Fitting a nanobody to a lipocalin-like protein

A surface that mixes hydrophobic and charged side chains sets a binder two tasks: covering the nonpolar groups, and leaving each nearby charge with either a partner or access to water. The site considered here, on a lipocalin-like protein from Sphingobacterium, is such a surface, with strands rich in leucine and isoleucine among acidic and basic residues. All structures and outcomes below are computed rather than measured, and real binding may differ.

The target sequence is: MNLYRLIILVFSVLLLSSHAQQNPIHKKWKLVAEEITYFNFDNTRYEESRDRLDSIKNETVLFLPNGSFKSSDGDGSYKIIKDSVHLFLNGSTVSLKYELKNSKLVMERHIKESRFIIRSKLYLE

The starting nanobody is: QLQLVESGGGLVQAGGSMRLSCAASRNGGSLNTGWHRQAPGKQRELVAKIVHDITFYADSVKGRFTISRDNTKNTVYLQMNSLKVEDTAVYYCAARREYFGADYWGQGTQVTVSS

Predicted structure:
Amino acid sequence: MNLYRLIILVFSVLLLSSHAQQNPIHKKWKLVAEEITYFNFDNTRYEESRDRLDSIKNETVLFLPNGSFKSSDGDGSYKIIKDSVHLFLNGSTVSLKYELKNSKLVMERHIKESRFIIRSKLYLE
Amino acid sequence: QLQLVESGGGLVQAGGSMRLSCAASRNGGSLNTGWHRQAPGKQRELVAKIVHDITFYADSVKGRFTISRDNTKNTVYLQMNSLKVEDTAVYYCAARREYFGADYWGQGTQVTVSS
């Protein structure tokens, strides 16, 4: 193997490493379902019979590499810090813990209400 | 962007009834929608809220006001019965978008209860 072929191999590995740094969240996601559960402020379950799994139709979100997002709820900017996506939309910040596995995305948030906490888990493909 | 349009306000005599409507320009979401009011010189207060199928009412309106939702019309209603002069206020619809949580407010509708 001559030096030229070694240089090409090294560049090819570097290019593959650069592509491996791409976050797979950067695509258009279809919202498929939302799971709603309720918690007391001490994190015990609140009225488990209210648990829901709702199908979602015609809702999408696109995360662009430049830090913008586009969604059926509106457009804004986002940042990823550790395992959380922080959305900035209409003067508000929403933070969702996310998991990416096998080309499926799950995003989870907690919403504090006057008597309970709502956990919303969004399932996206 | 989500837009909220309130309607149904106006002048009513004490003891009368009125229904406010809050129509969302898009899917209004299933998470929460509510009514707040602000009387002259007072802070805005929650009147009623519906979170999925769970309703909340201020003590001052419990038993007289009913919040309801028609998901086929993306509309939330506030039925106000046995109205009192103290119910006089600007009524605001507020909604949180279902999936990504931004808060939206309508421009308000005046309700005036005369004695």

Residues are numbered sequentially along each chain, not by an antibody scheme. Initially, the binder's CDR3 lays Y99 and F100 against a hydrophobic patch around target L31 and L122, while its CDR2 meets target I36, Y38 and F116.

The first mutant combines R26H and L31Q in CDR1, and predicted affinity is about the same. Binder R26 gives up its hydrogen bond to the backbone of target S72, and binder L31 its glancing contact with target I36. Neither replacement finds a steady partner, so these contacts seem dispensable in this pose.

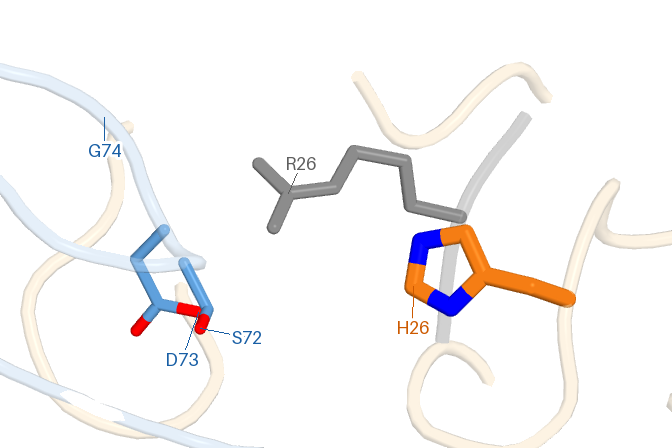
R26H is shown with the old side chain in gray, the new one in orange, and target S72, D73 and G74 in blue. Dashes in these pictures mark polar contacts in a single prediction; the description keeps to bonds found in a majority of the models.

Y99R, in CDR3, also leaves predicted affinity essentially unchanged. Arginine still lies against target L31 and L122 and replaces the tyrosine's packing on target E34 and E59 with salt bridges. The charge pairing may merely offset the loss of the ring.

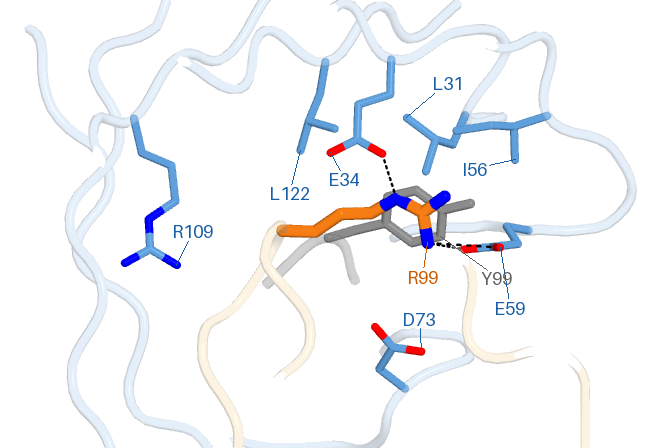
Y99R is shown among target L31, E34, E59 and L122.

The CDR3 change A102Q is computed to be roughly neutral. Glutamine retains the alanine's contact with target L89 and adds a hydrogen bond to the backbone of target D73. Binder D103, however, loses its backbone bond to target N90, perhaps canceling the gain.

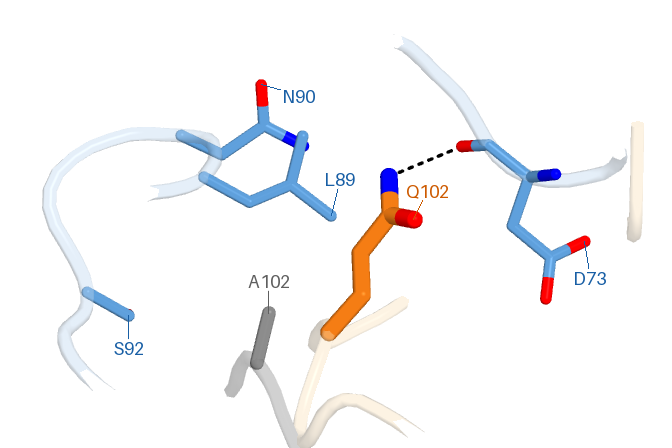
A102Q is shown beside target D73, L89 and N90.

With N27Q in CDR1, predicted affinity hardly moves. The asparagine only grazes target E59 and the longer amide makes no lasting contact, so little is at stake.

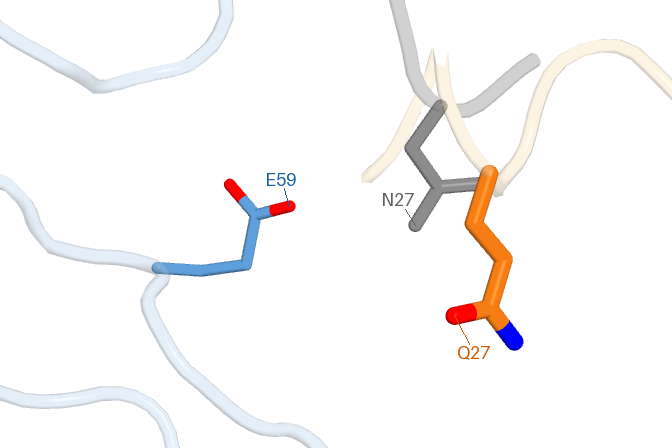
N27Q is shown near target E59.

Reversing a CDR3 charge with E98R makes no appreciable difference to predicted affinity. It removes a like charge from beside target E34, but also a backbone hydrogen bond to target R109, and the arginine engages nothing consistently. The starting sequence remains the best design so far.

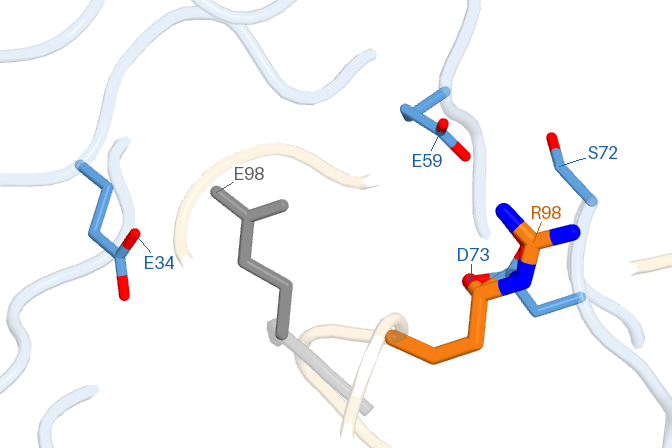
E98R is shown with target E34, E59, S72 and D73.

F100V, in CDR3, gives much higher predicted affinity and is carried forward. Phenylalanine spans a patch including target L31, V61, L87, M107 and L122, whereas the smaller valine rests against target F69, D73 and L89, and the binder shifts. Binder R26 gains a salt bridge to target D73, binder R96 hydrogen-bonds to target S92, and binder D53 exchanges target R50 for R52, although binder K49 parts from target E113. The benefit plausibly comes from this resettling more than from valine's own contacts.

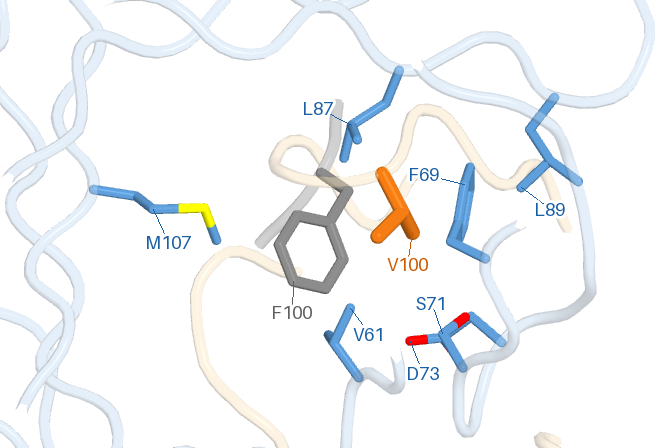
F100V is shown among target V61, F69, D73, L87, L89 and M107.

On this background, S30R in CDR1 is computed to be strongly unfavorable. Serine hydrogen-bonds to target E34, while arginine forms salt bridges with target E34 and E59 and touches I56. Meanwhile binder R26 loses its own bridge to target E59, and binder R96 its bond to target S92. The new arginine may be competing for a partner already in use.

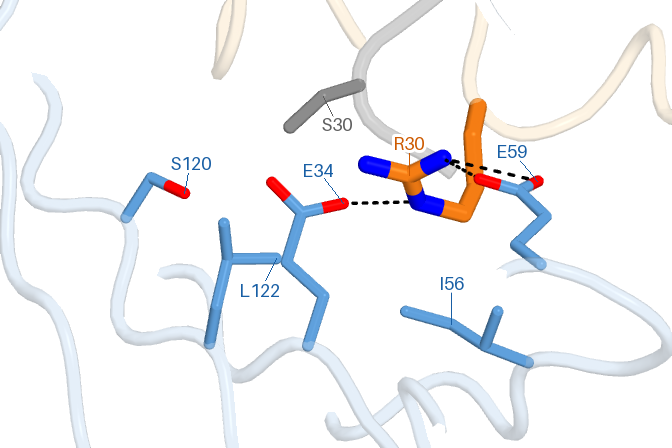
S30R is shown beside target E34, I56 and E59.

For E98Q, predicted affinity is higher, and the change joins F100V in the best design so far. The glutamate's salt bridge to target R109 gives way to packing against target I111, and binder N27 gains a hydrogen bond to the backbone of target K57. A neutral amide may cost less than a carboxylate to withdraw from water beside a hydrophobic residue.

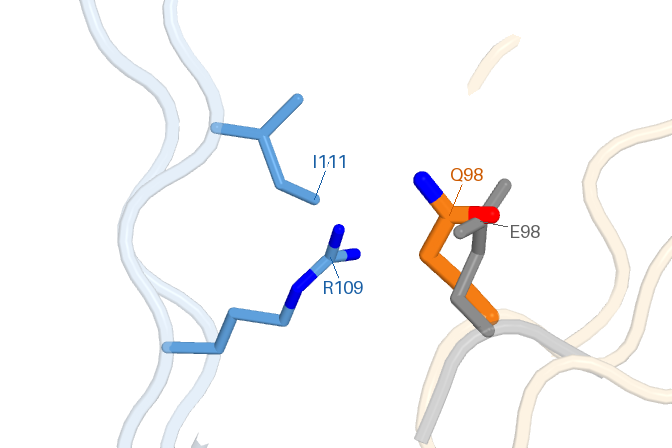
E98Q is shown with target R109 and I111.

The CDR2 mutant carrying V51L and D53E has much lower predicted affinity. Beforehand, binder V51 only brushes target E113 and I118, while binder D53 pairs with target R52 and makes a backbone hydrogen bond to target R50. Both changes preserve chemistry and add length, yet the mutant cannot be placed reliably, so neither can be singled out.

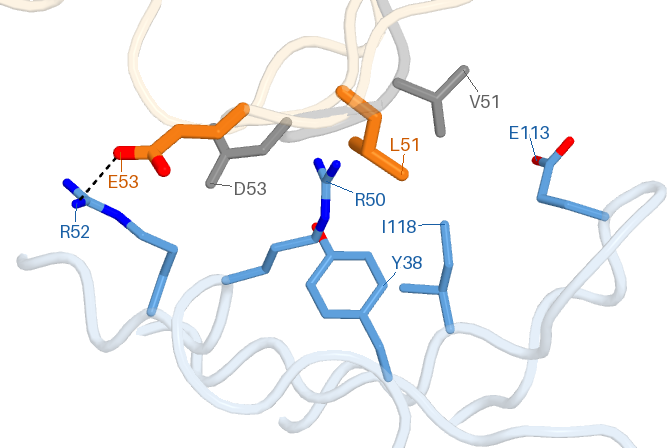
V51L and D53E are shown with target R50, R52, E113 and I118.

H52Y, also in CDR2, is computed to be unfavorable. Tyrosine keeps the histidine's packing on target I36 and I118 and adds a hydrogen bond to target E34. Binder N27, however, loses its bonds to target K57 and E59, suggesting that the local gain comes at the expense of CDR1.

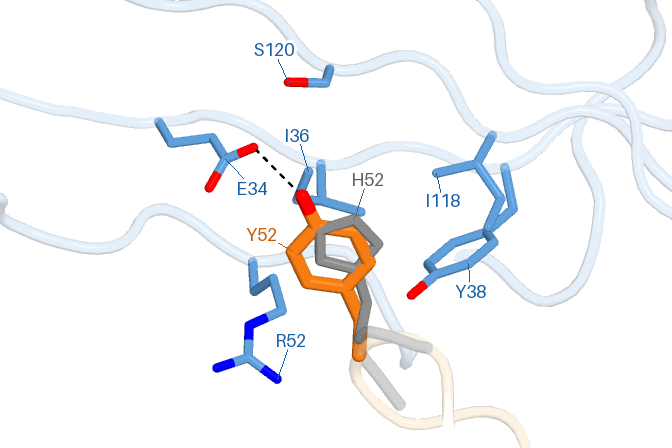
H52Y is shown among target E34, I36 and I118.

When S30R is combined with Y99W, predicted affinity is far lower. Tryptophan extends the tyrosine's contact with target L31 and L122 to V61, S71, L87 and M107. Binder R30 again takes target E34 and E59, and binder R26 loses its bridges to target E59 and D73. The earlier result for S30R alone makes arginine the likelier cause.

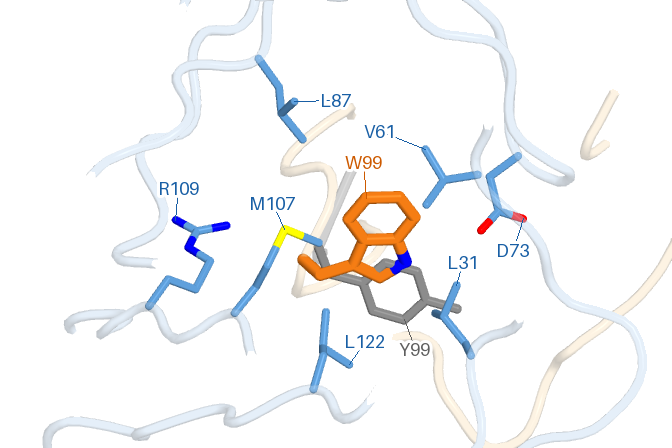
Y99W is shown among target L31, V61, L87, M107 and L122.

The single change R26Y is computed to be highly unfavorable, and no dependable pose emerges. By now the arginine bridges target E59 and D73 besides bonding to the backbone of target S72, and tyrosine cannot supply its charge. Histidine was tolerated before the pose shifted, probably because those salt bridges were absent then.

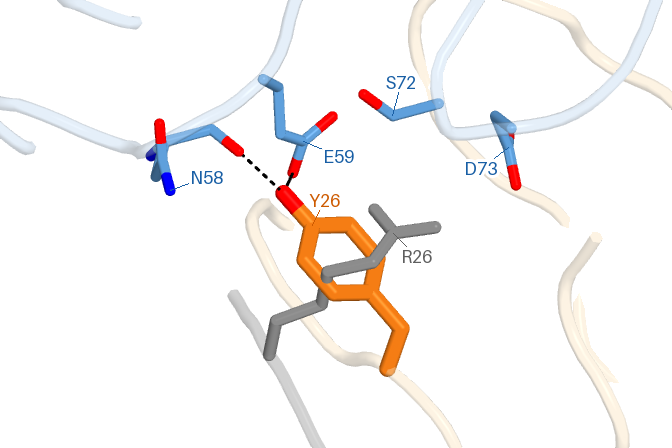
R26Y is shown beside target E59, S72 and D73.

Pairing V51Y with H52Y lowers predicted affinity sharply. Binder Y51 turns a marginal contact into packing on target E113 and I118, with a hydrogen bond to the glutamate, and binder Y52 additionally reaches target I111. Binder I54, though, leaves target Y38 and R50. Adjacent bulky rings may lever that part of CDR2 away.

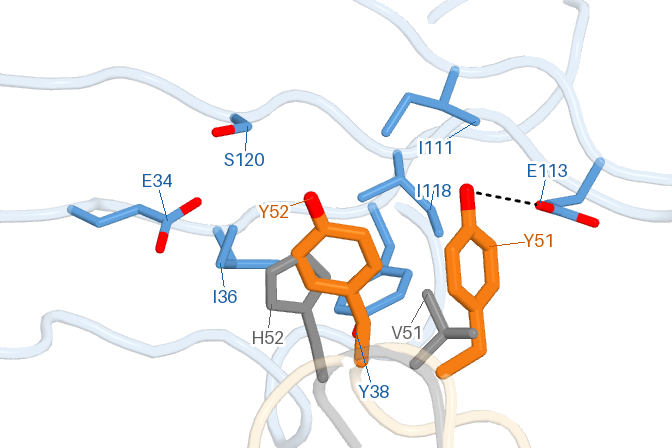
V51Y and H52Y are shown with target I36, I111, E113 and I118.

Pairing H52Y with Y99W is computed to be favorable, and both changes are kept. Tryptophan reaches beyond target L31 and L122 to cover much of the patch once occupied by binder F100. Binder Y52 stays on target I36 and I118 and now hydrogen-bonds to target R109, while binder D53 and G101 gain backbone bonds to target Y38 and S92, respectively. Since H52Y alone is unfavorable, tryptophan appears to drive the gain, although whether tyrosine helps in its presence is untested.

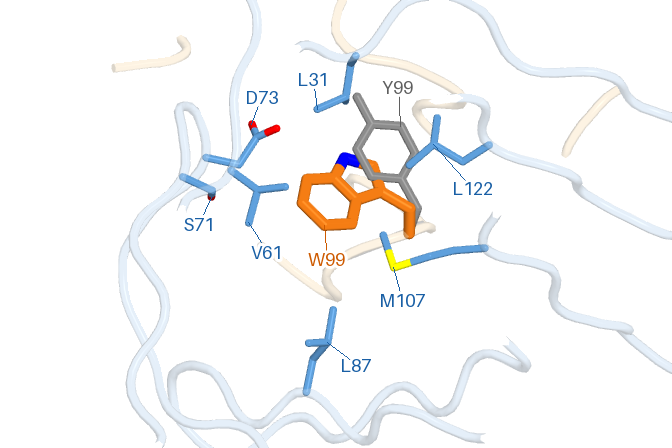
Y99W is shown against target L31, V61, S71, L87, M107 and L122.

Introduced into this design, S30R gives much lower predicted affinity. Where serine scarcely meets target E34, arginine bridges both E34 and E59, and binder R26 once more loses target E59. That loss recurs in every mutant containing S30R, which supports the idea of competition.

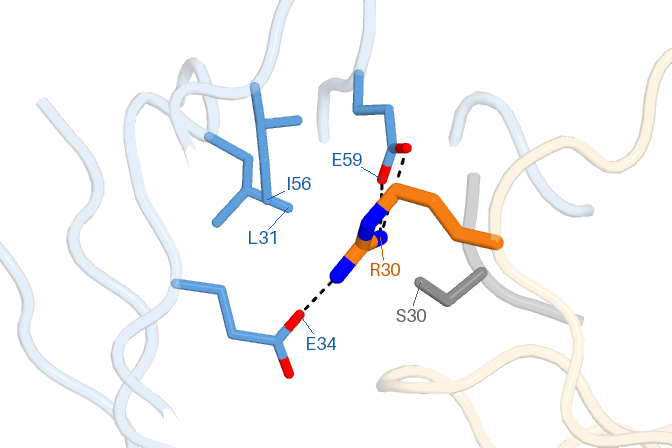
S30R is shown near target E34, I56 and E59, with the old binder laid onto the new pose.

Together, Q98D and Y104N in CDR3 are computed to be very unfavorable. Binder Q98 lies lightly against target V94 and R109, and binder Y104 hydrogen-bonds to the side chain and backbone of target D73. Restoring an acid or removing the tyrosine could each do harm, but without a reliable pose the contacts cannot explain the result.

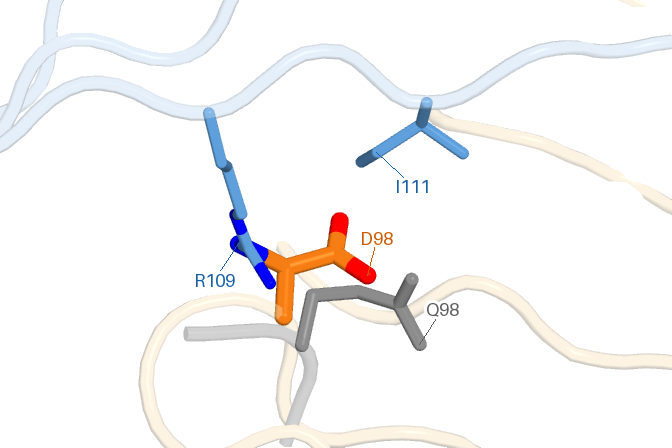
Q98D is shown beside target R109 and I111.

The best design overall carries H52Y, E98Q, Y99W and F100V, and its predicted affinity is much higher than that of the start. Its sequence is: QLQLVESGGGLVQAGGSMRLSCAASRNGGSLNTGWHRQAPGKQRELVAKIVYDITFYADSVKGRFTISRDNTKNTVYLQMNSLKVEDTAVYYCAARRQWVGADYWGQGTQVTVSS

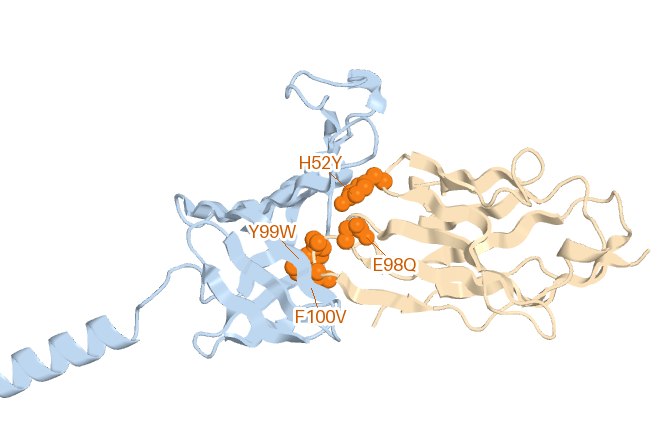
The final complex is shown with the target in pale blue, the binder in pale orange, and the side chains that differ from the start as orange spheres.

For this target, the predictions favor a large aromatic side chain at binder position 99, covering the patch around target L31, M107 and L122, next to a small hydrophobic one at 100 and a neutral amide at 98. Around this core, binder R26 pairs with target E59 and D73, and binder R97 and Y104 also engage that aspartate. In CDR2 they favor a ring at 52 against target I36 and I118 (tyrosine only alongside binder W99), aspartate at 53 facing target R52, and isoleucine at 54 against target Y38 and F116. They disfavor arginine at binder position 30, tyrosine in place of the salt-bridged R26, and enlarging 51 together with 52 or 53. An added contact is generally not predicted to help when it displaces one that already supports the pose.